A helical minibinder against a Nitrospirota globin

The starting design was a 63-residue minibinder that laid two helices across a mostly helical face of a globin from Nitrospirota.

Target: MSDVLKSFQRVRHQGLAEKFYEALLQADPRIKMMFKNTNFERQRELFVHGVLMLIEYANGKTLGEMAIKRLGELHSRRKMSVPPDLYPIWVNCLVETLAKLDPEFSPALDRQWRETLQKGLDVMTRMY

Starting binder: EEEAIEELKELMEKFFKKFEKKFPDNDEAVFDFLAFLFYLLDEFYNGNPEVVEIFKDFLKKLK

The predicted pose of the binder on its target:
Amino acid sequence: MSDVLKSFQRVRHQGLAEKFYEALLQADPRIKMMFKNTNFERQRELFVHGVLMLIEYANGKTLGEMAIKRLGELHSRRKMSVPPDLYPIWVNCLVETLAKLDPEFSPALDRQWRETLQKGLDVMTRMY
Amino acid sequence: EEEAIEELKELMEKFFKKFEKKFPDNDEAVFDFLAFLFYLLDEFYNGNPEVVEIFKDFLKKLK
Repeated sequence: MSDVLKSFQRVRHQGLAEKFYEALLQADPRIKMMFKNTNFERQRELFVHGVLMLIEYANGKTLGEMAIKRLGELHSRRKMSVPPDLYPIWVNCLVETLAKLDPEFSPALDRQWRETLQKGLDVMTRMY
Repeated sequence: EEEAIEELKELMEKFFKKFEKKFPDNDEAVFDFLAFLFYLLDEFYNGNPEVVEIFKDFLKKLK
């Protein structure tokens, strides 16, 4: 099990999704508007699955490749039209939240998380 | 344990491809099935390896 996956499992039941969305909604007005009518109970579940999809993709798994293809299409101009310049904001909010929650968080783990997330997000950016 | 998760992932890949072929124009249903697969992976990683048998039983009902 990778260090990133271990980190995720340590914190996913410690309010990760809740604290993440608290930060995300304050990070950029475009994001706040996109979520104005959102059922956050449902959105928190989607968040957990989405993070696992990115981790699986970064580990070179076929299931992760299938997942990121579908996420990229969903976020593209053809569907939700989520501007890719929001992805760095999303990453910062997630990694800063992990830093607050994971007692084993370190500069090395910060770097590993960012590298892991970027792999799938680069694909999604190209699919925009 | 590691062999079980890899076997599960291979099975998931196989049946997801079949699901895509059966519903080629229903992106919502395809994504919902994919989200379900990742729900099961999350359960496995949280110490619930019984999801392997639950998934196998689910696939029997889809035939």

The binder's first helix ran along target E56, K61, T62, L63 and M66. Its second reached from target R70 and K79, across L52 and M53, to L5, Q9 and R12, with salt bridges near both ends. All structures and binding outcomes described here were computed, and none was measured. Each candidate was compared with its parent, the best design up to that point.

The first candidate was E13D/D27S. Binder E13 had rested on target T62, L63 and M66, and D27 had formed salt bridges with target R70 and K79. Predicted binding was worse than the parent's, and the pair was dropped. The candidate found no reliable placement. Losing the salt bridges or drawing a carboxylate closer to the backbone beside a largely nonpolar patch could each have been responsible.

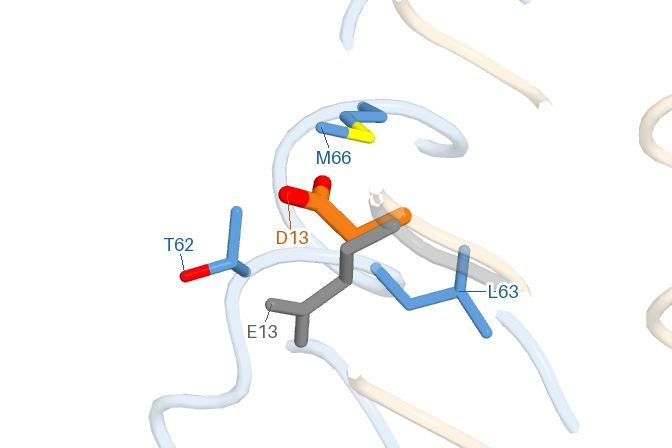
E13D, laid onto the parent's pose by target T62, L63 and M66, with the old side chain gray, the new one orange and target residues blue. These views use one predicted model apiece and draw its polar contacts as dashes; the description keeps to bonds found in a majority of the models.

In F16L/Y39S, the original phenylalanine had touched target M66 and the tyrosine target H49. The pair was predicted to make a better binder and became the parent. Both smaller residues kept their partners, while binder F31 reached target L74 and D27 lost its bridge to target K79. Less bulk may have let the helices settle, although neither substitution could be credited alone.

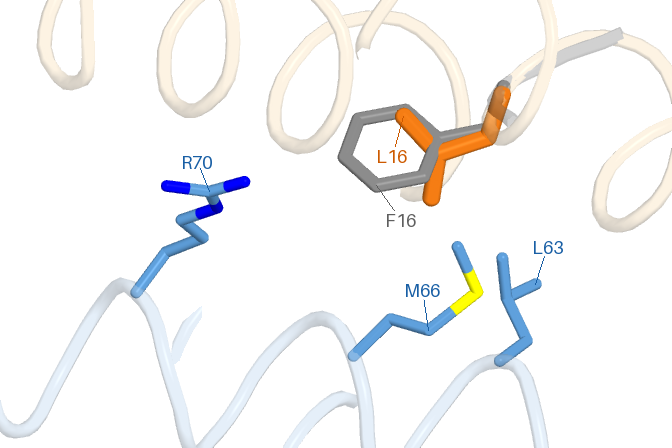
F16L with target L63, M66 and R70.

M12K/F38V/N46S altered a methionine lying on target L63, a phenylalanine surrounded by target L52, M53, E56, L63 and A67, and an asparagine hydrogen-bonded to target H13. The change hurt predicted binding severely and was discarded. No dependable pose emerged. Valine probably left the central hydrophobic patch underfilled, and lysine brought charge to a nonpolar contact, but the effects were not separated.

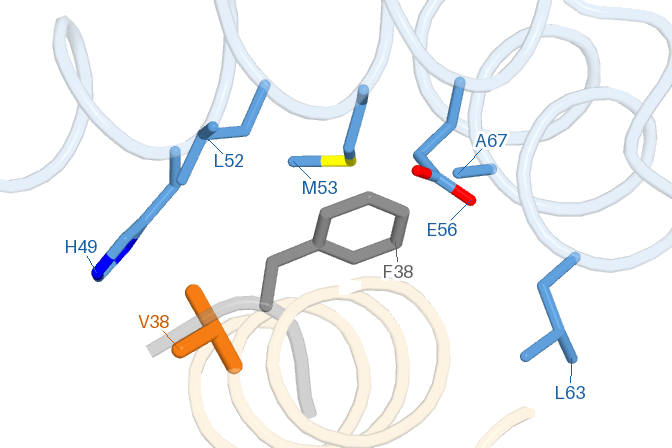
F38V among target H49, L52, M53, E56, L63 and A67.

K17V replaced a lysine that lay against target M66. The edited binder was expected to bind about as strongly, so the parent stayed. Valine only grazed M66, suggesting that this contact contributed little.

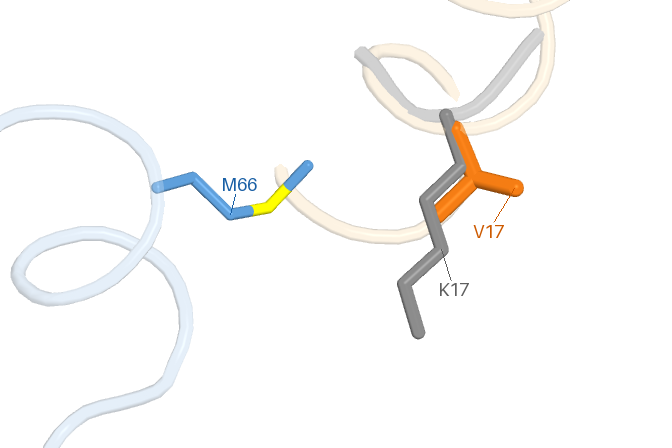
K17V beside target M66.

E13A removed a glutamate that touched target T62 and L63 and, in this parent, hydrogen-bonded to the L63 backbone. Modelled binding improved, and the alanine was carried forward. It kept both packing contacts, and binder D27 regained its bridge to target K79. A small, uncharged side chain probably suited this close approach better than a carboxylate, which is costly to strip of water.

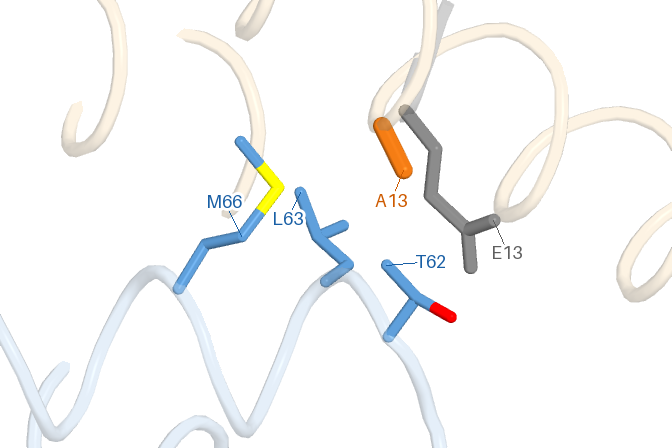
E13A facing target T62, L63 and M66.

K9H exchanged a lysine that leaned on target E56 and formed a salt bridge with it. The prediction left the binder essentially unchanged, and histidine was not adopted. It hydrogen-bonded to E56 and touched target K61, while binder E6 lost its bridge to K61. Gains and losses may have cancelled.

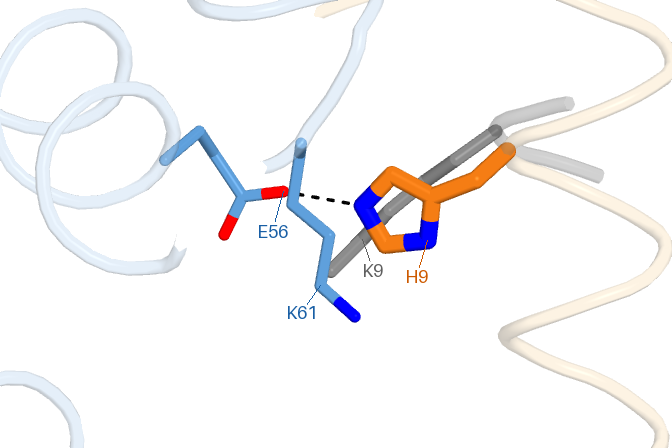
K9H with target E56 and K61.

K9L replaced the same lysine, again removing the positive partner of target E56. The change helped computed binding and entered the parent. Leucine lay against target E56 and K61, binder L41 also reached E56, and S39 gained a hydrogen bond to target H49. Charged side chains have nonpolar stems, and covering these was apparently worth more than an exposed salt bridge.

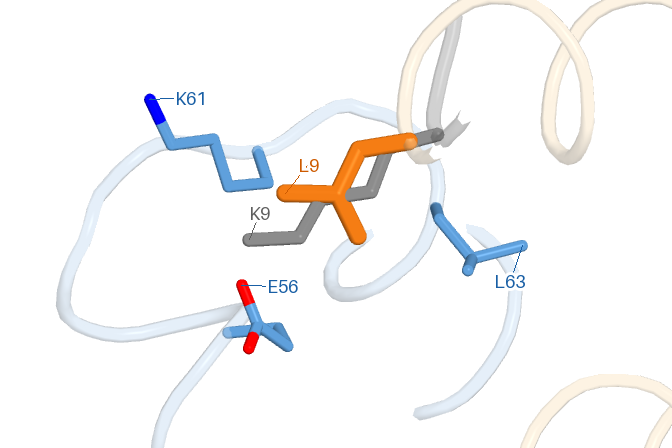
K9L with target E56, K61 and L63.

In E2K/L34F, the glutamate had hydrogen-bonded to the backbone of target M1, and the leucine had sat against target A67 and R70. This candidate was predicted to bind far less strongly and was set aside. Lysine held no lasting contact. Phenylalanine added target M66, but binder A13 lost target L63, as though the ring had wedged the surfaces apart. The charge reversal may also have contributed.

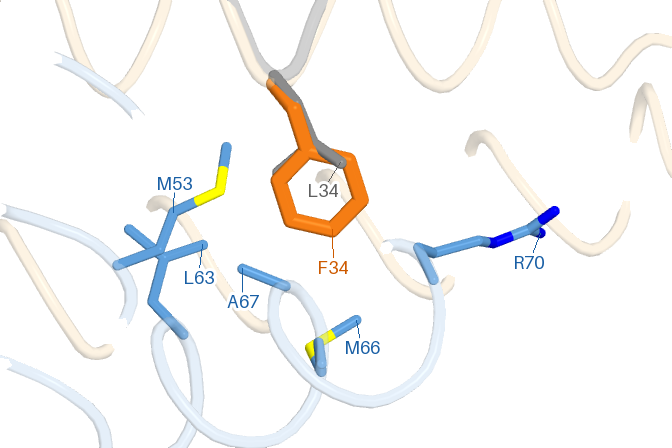
L34F among target M53, L63, M66, A67 and R70.

F31M/A35H/N46D changed a phenylalanine on target R70 and L74, an alanine that scarcely reached target H49, and an asparagine then only brushing target Q9, R12 and H13. Predicted binding surpassed the parent's, and all three were retained. Binder M31 kept only R70, whereas H35 lay against target L46 and H49 and hydrogen-bonded to H49, and D46 hydrogen-bonded to target H13. Filling sparse sites with polar partners plausibly helped, though the individual shares remained unknown.

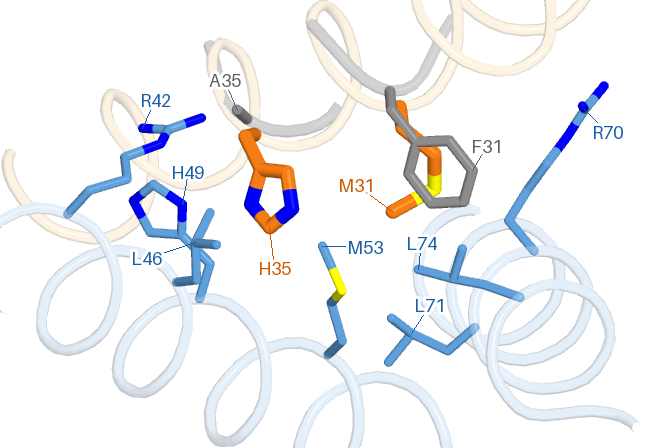
F31M and A35H with target R42, L46, H49, M53, R70, L71 and L74.

L34I reshaped the leucine against target A67 and R70. The result was modelled as an equivalent binder, and leucine remained. Isoleucine kept both contacts, consistent with a site that accepted either aliphatic residue of this size.

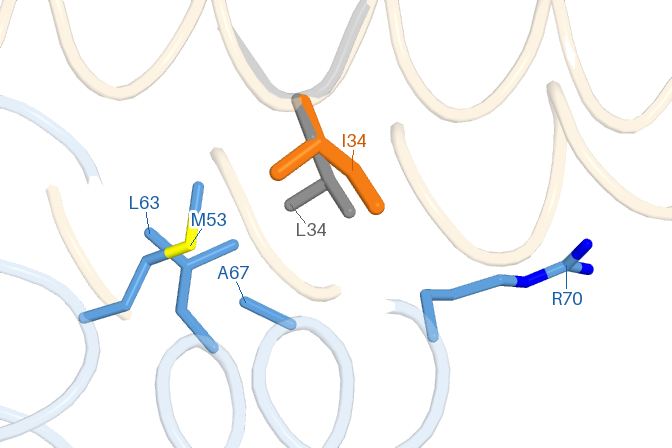
L34I among target M53, L63, A67 and R70.

L9M/L34A/Y45F altered the leucine on target E56 and K61, the leucine on target A67 and R70, and a tyrosine that touched target M1, L5, Q9 and L52 and hydrogen-bonded to Q9 and E56. The combination did great harm to predicted binding and was rejected. Methionine kept its partners, but alanine lost both and merely skimmed target M53. Phenylalanine lost L52 and both hydrogen bonds. A cavity at binder position 34 and the missing hydroxyl at 45 were likely causes, though neither was isolated.

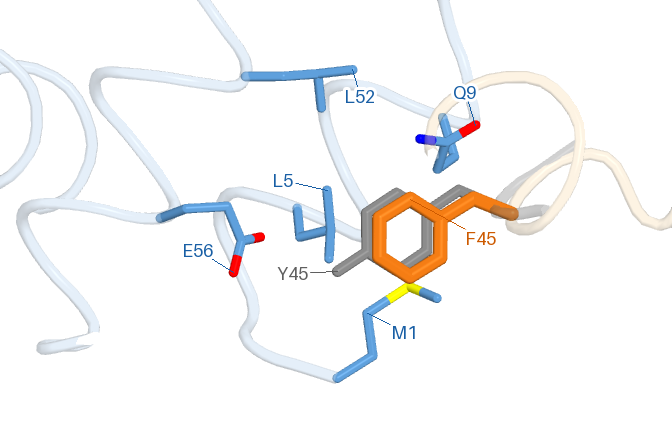
Y45F with target M1, L5, Q9, L52 and E56.

I5E replaced an isoleucine with no persistent target contact. The binder was expected to hold about as well, and the parent stood. Glutamate came near the like charge of target E56, but any repulsion was presumably screened by water at this edge.

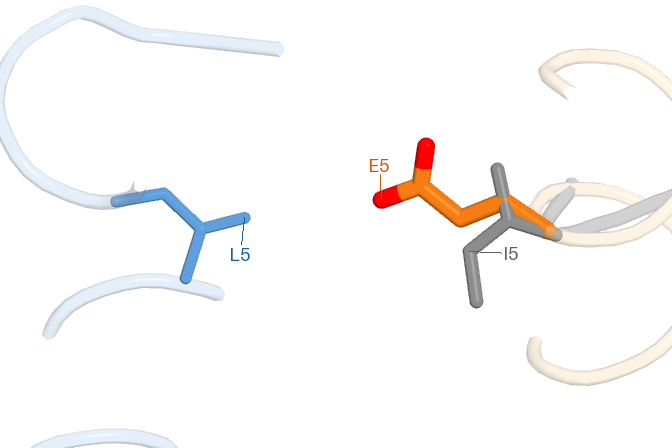
I5E near target L5.

In K17E/D42L, the lysine had touched target M66, and the aspartate had bridged to target R12 and touched L52. Computed binding was about level with the parent's, so neither was kept. Glutamate hardly met M66. Leucine nestled against target R12, V48 and L52, and binder D46 took up a salt bridge with R12, perhaps compensating for the one removed.

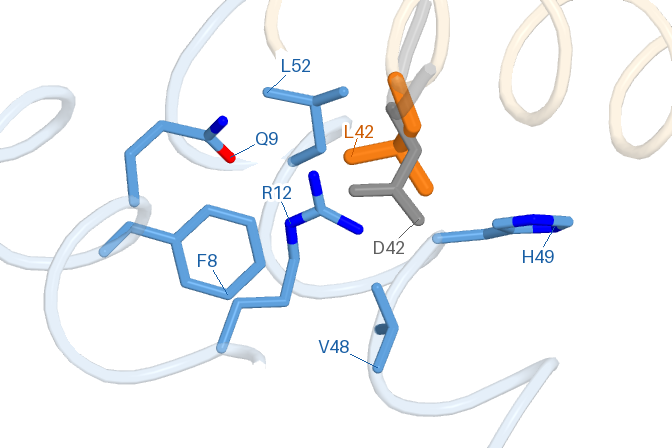
D42L among target F8, Q9, R12, V48, H49 and L52.

E6Q neutralized the glutamate paired with target K61. The prediction showed a binder of similar strength, and the parent was unchanged. Glutamine hydrogen-bonded to K61, so a neutral polar partner seemed sufficient.

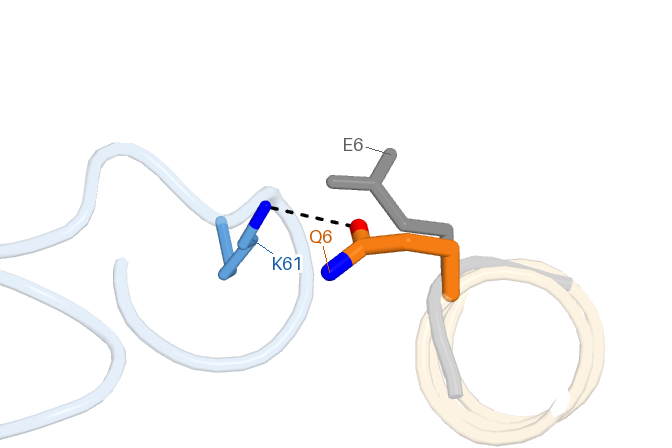
E6Q beside target K61.

V30I/D42L enlarged a valine resting on target R70 and again replaced the aspartate at target R12 and L52. The pair was neutral for predicted binding and was not carried forward. Isoleucine kept R70, and leucine met target R12, V48 and L52. Binder L9, L34 and L41 also gained contacts, but the extra packing brought no evident benefit.

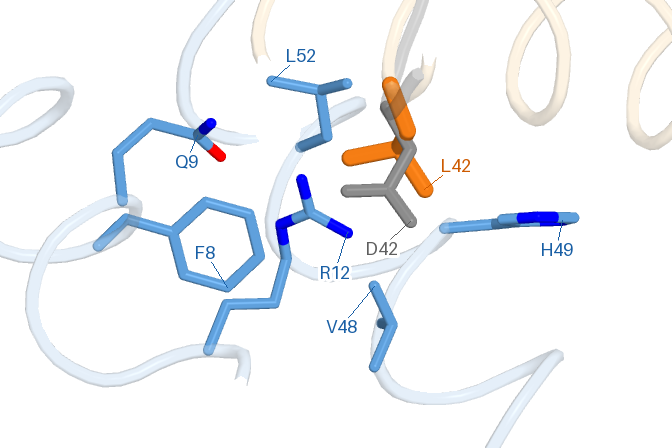
D42L, in the candidate with V30I, among target F8, Q9, R12, V48, H49 and L52.

D42L alone removed the aspartate's bridge to target R12 with no accompanying substitution. This candidate was predicted to bind about as strongly as the parent, which was retained. Leucine again covered target R12, V48 and L52, and binder D46 bridged to R12. Nonpolar contact and a relocated ion pair apparently balanced the loss.

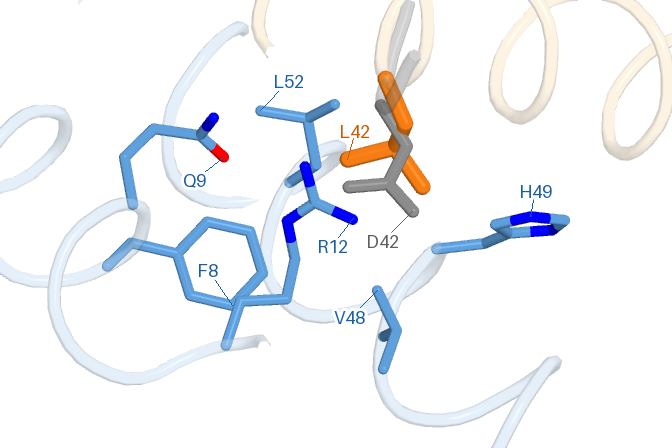
D42L alone among target F8, Q9, R12, V48, H49 and L52.

The best design overall carried K9L/E13A/F16L/F31M/A35H/Y39S/N46D. It was predicted to bind far better than the starting design, with a confidently modelled interface.

Final binder: EEEAIEELLELMAKFLKKFEKKFPDNDEAVMDFLHFLFSLLDEFYDGNPEVVEIFKDFLKKLK

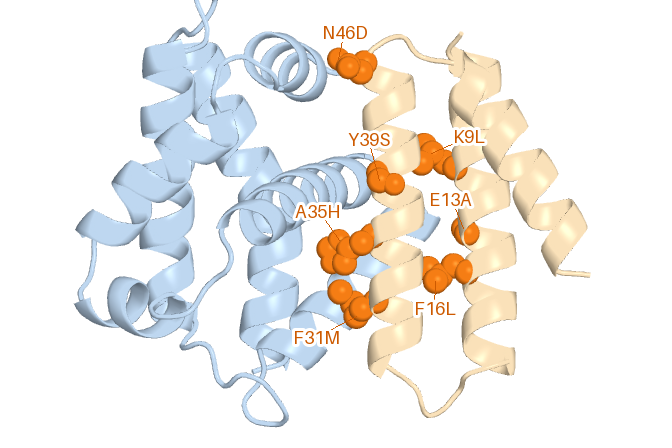
The final complex, with the target pale blue, the binder pale orange and side chains that differ from the start as orange spheres.

For this target, the predictions favored a closely fitted nonpolar center. Binder F38 covered target H49, L52, M53, L63 and A67, supported by M12 on target L63 and by leucine or isoleucine at binder position 34 against target A67 and R70. The first helix did best with leucine at 9, over target E56 and K61, and a small alanine at 13, against target T62 and L63. Leucine at binder 16, serine at 39 and methionine at 31 each arrived within a favorable combination.

Around that center, the favored design had polar anchors: binder E20 and D27 at target R70, D27 also at target K79, H35 at target H49, D46 at target H13, and Y45 hydrogen-bonded to target Q9 and E56. Binder positions 5, 6, 17, 30 and 42 tolerated the alternatives tried. The predictions counselled against shrinking binder F38, placing lysine at 12, making 34 much larger or smaller, or removing the charge of D27 or the hydroxyl of Y45, although each of these warnings came from a candidate with more than one substitution.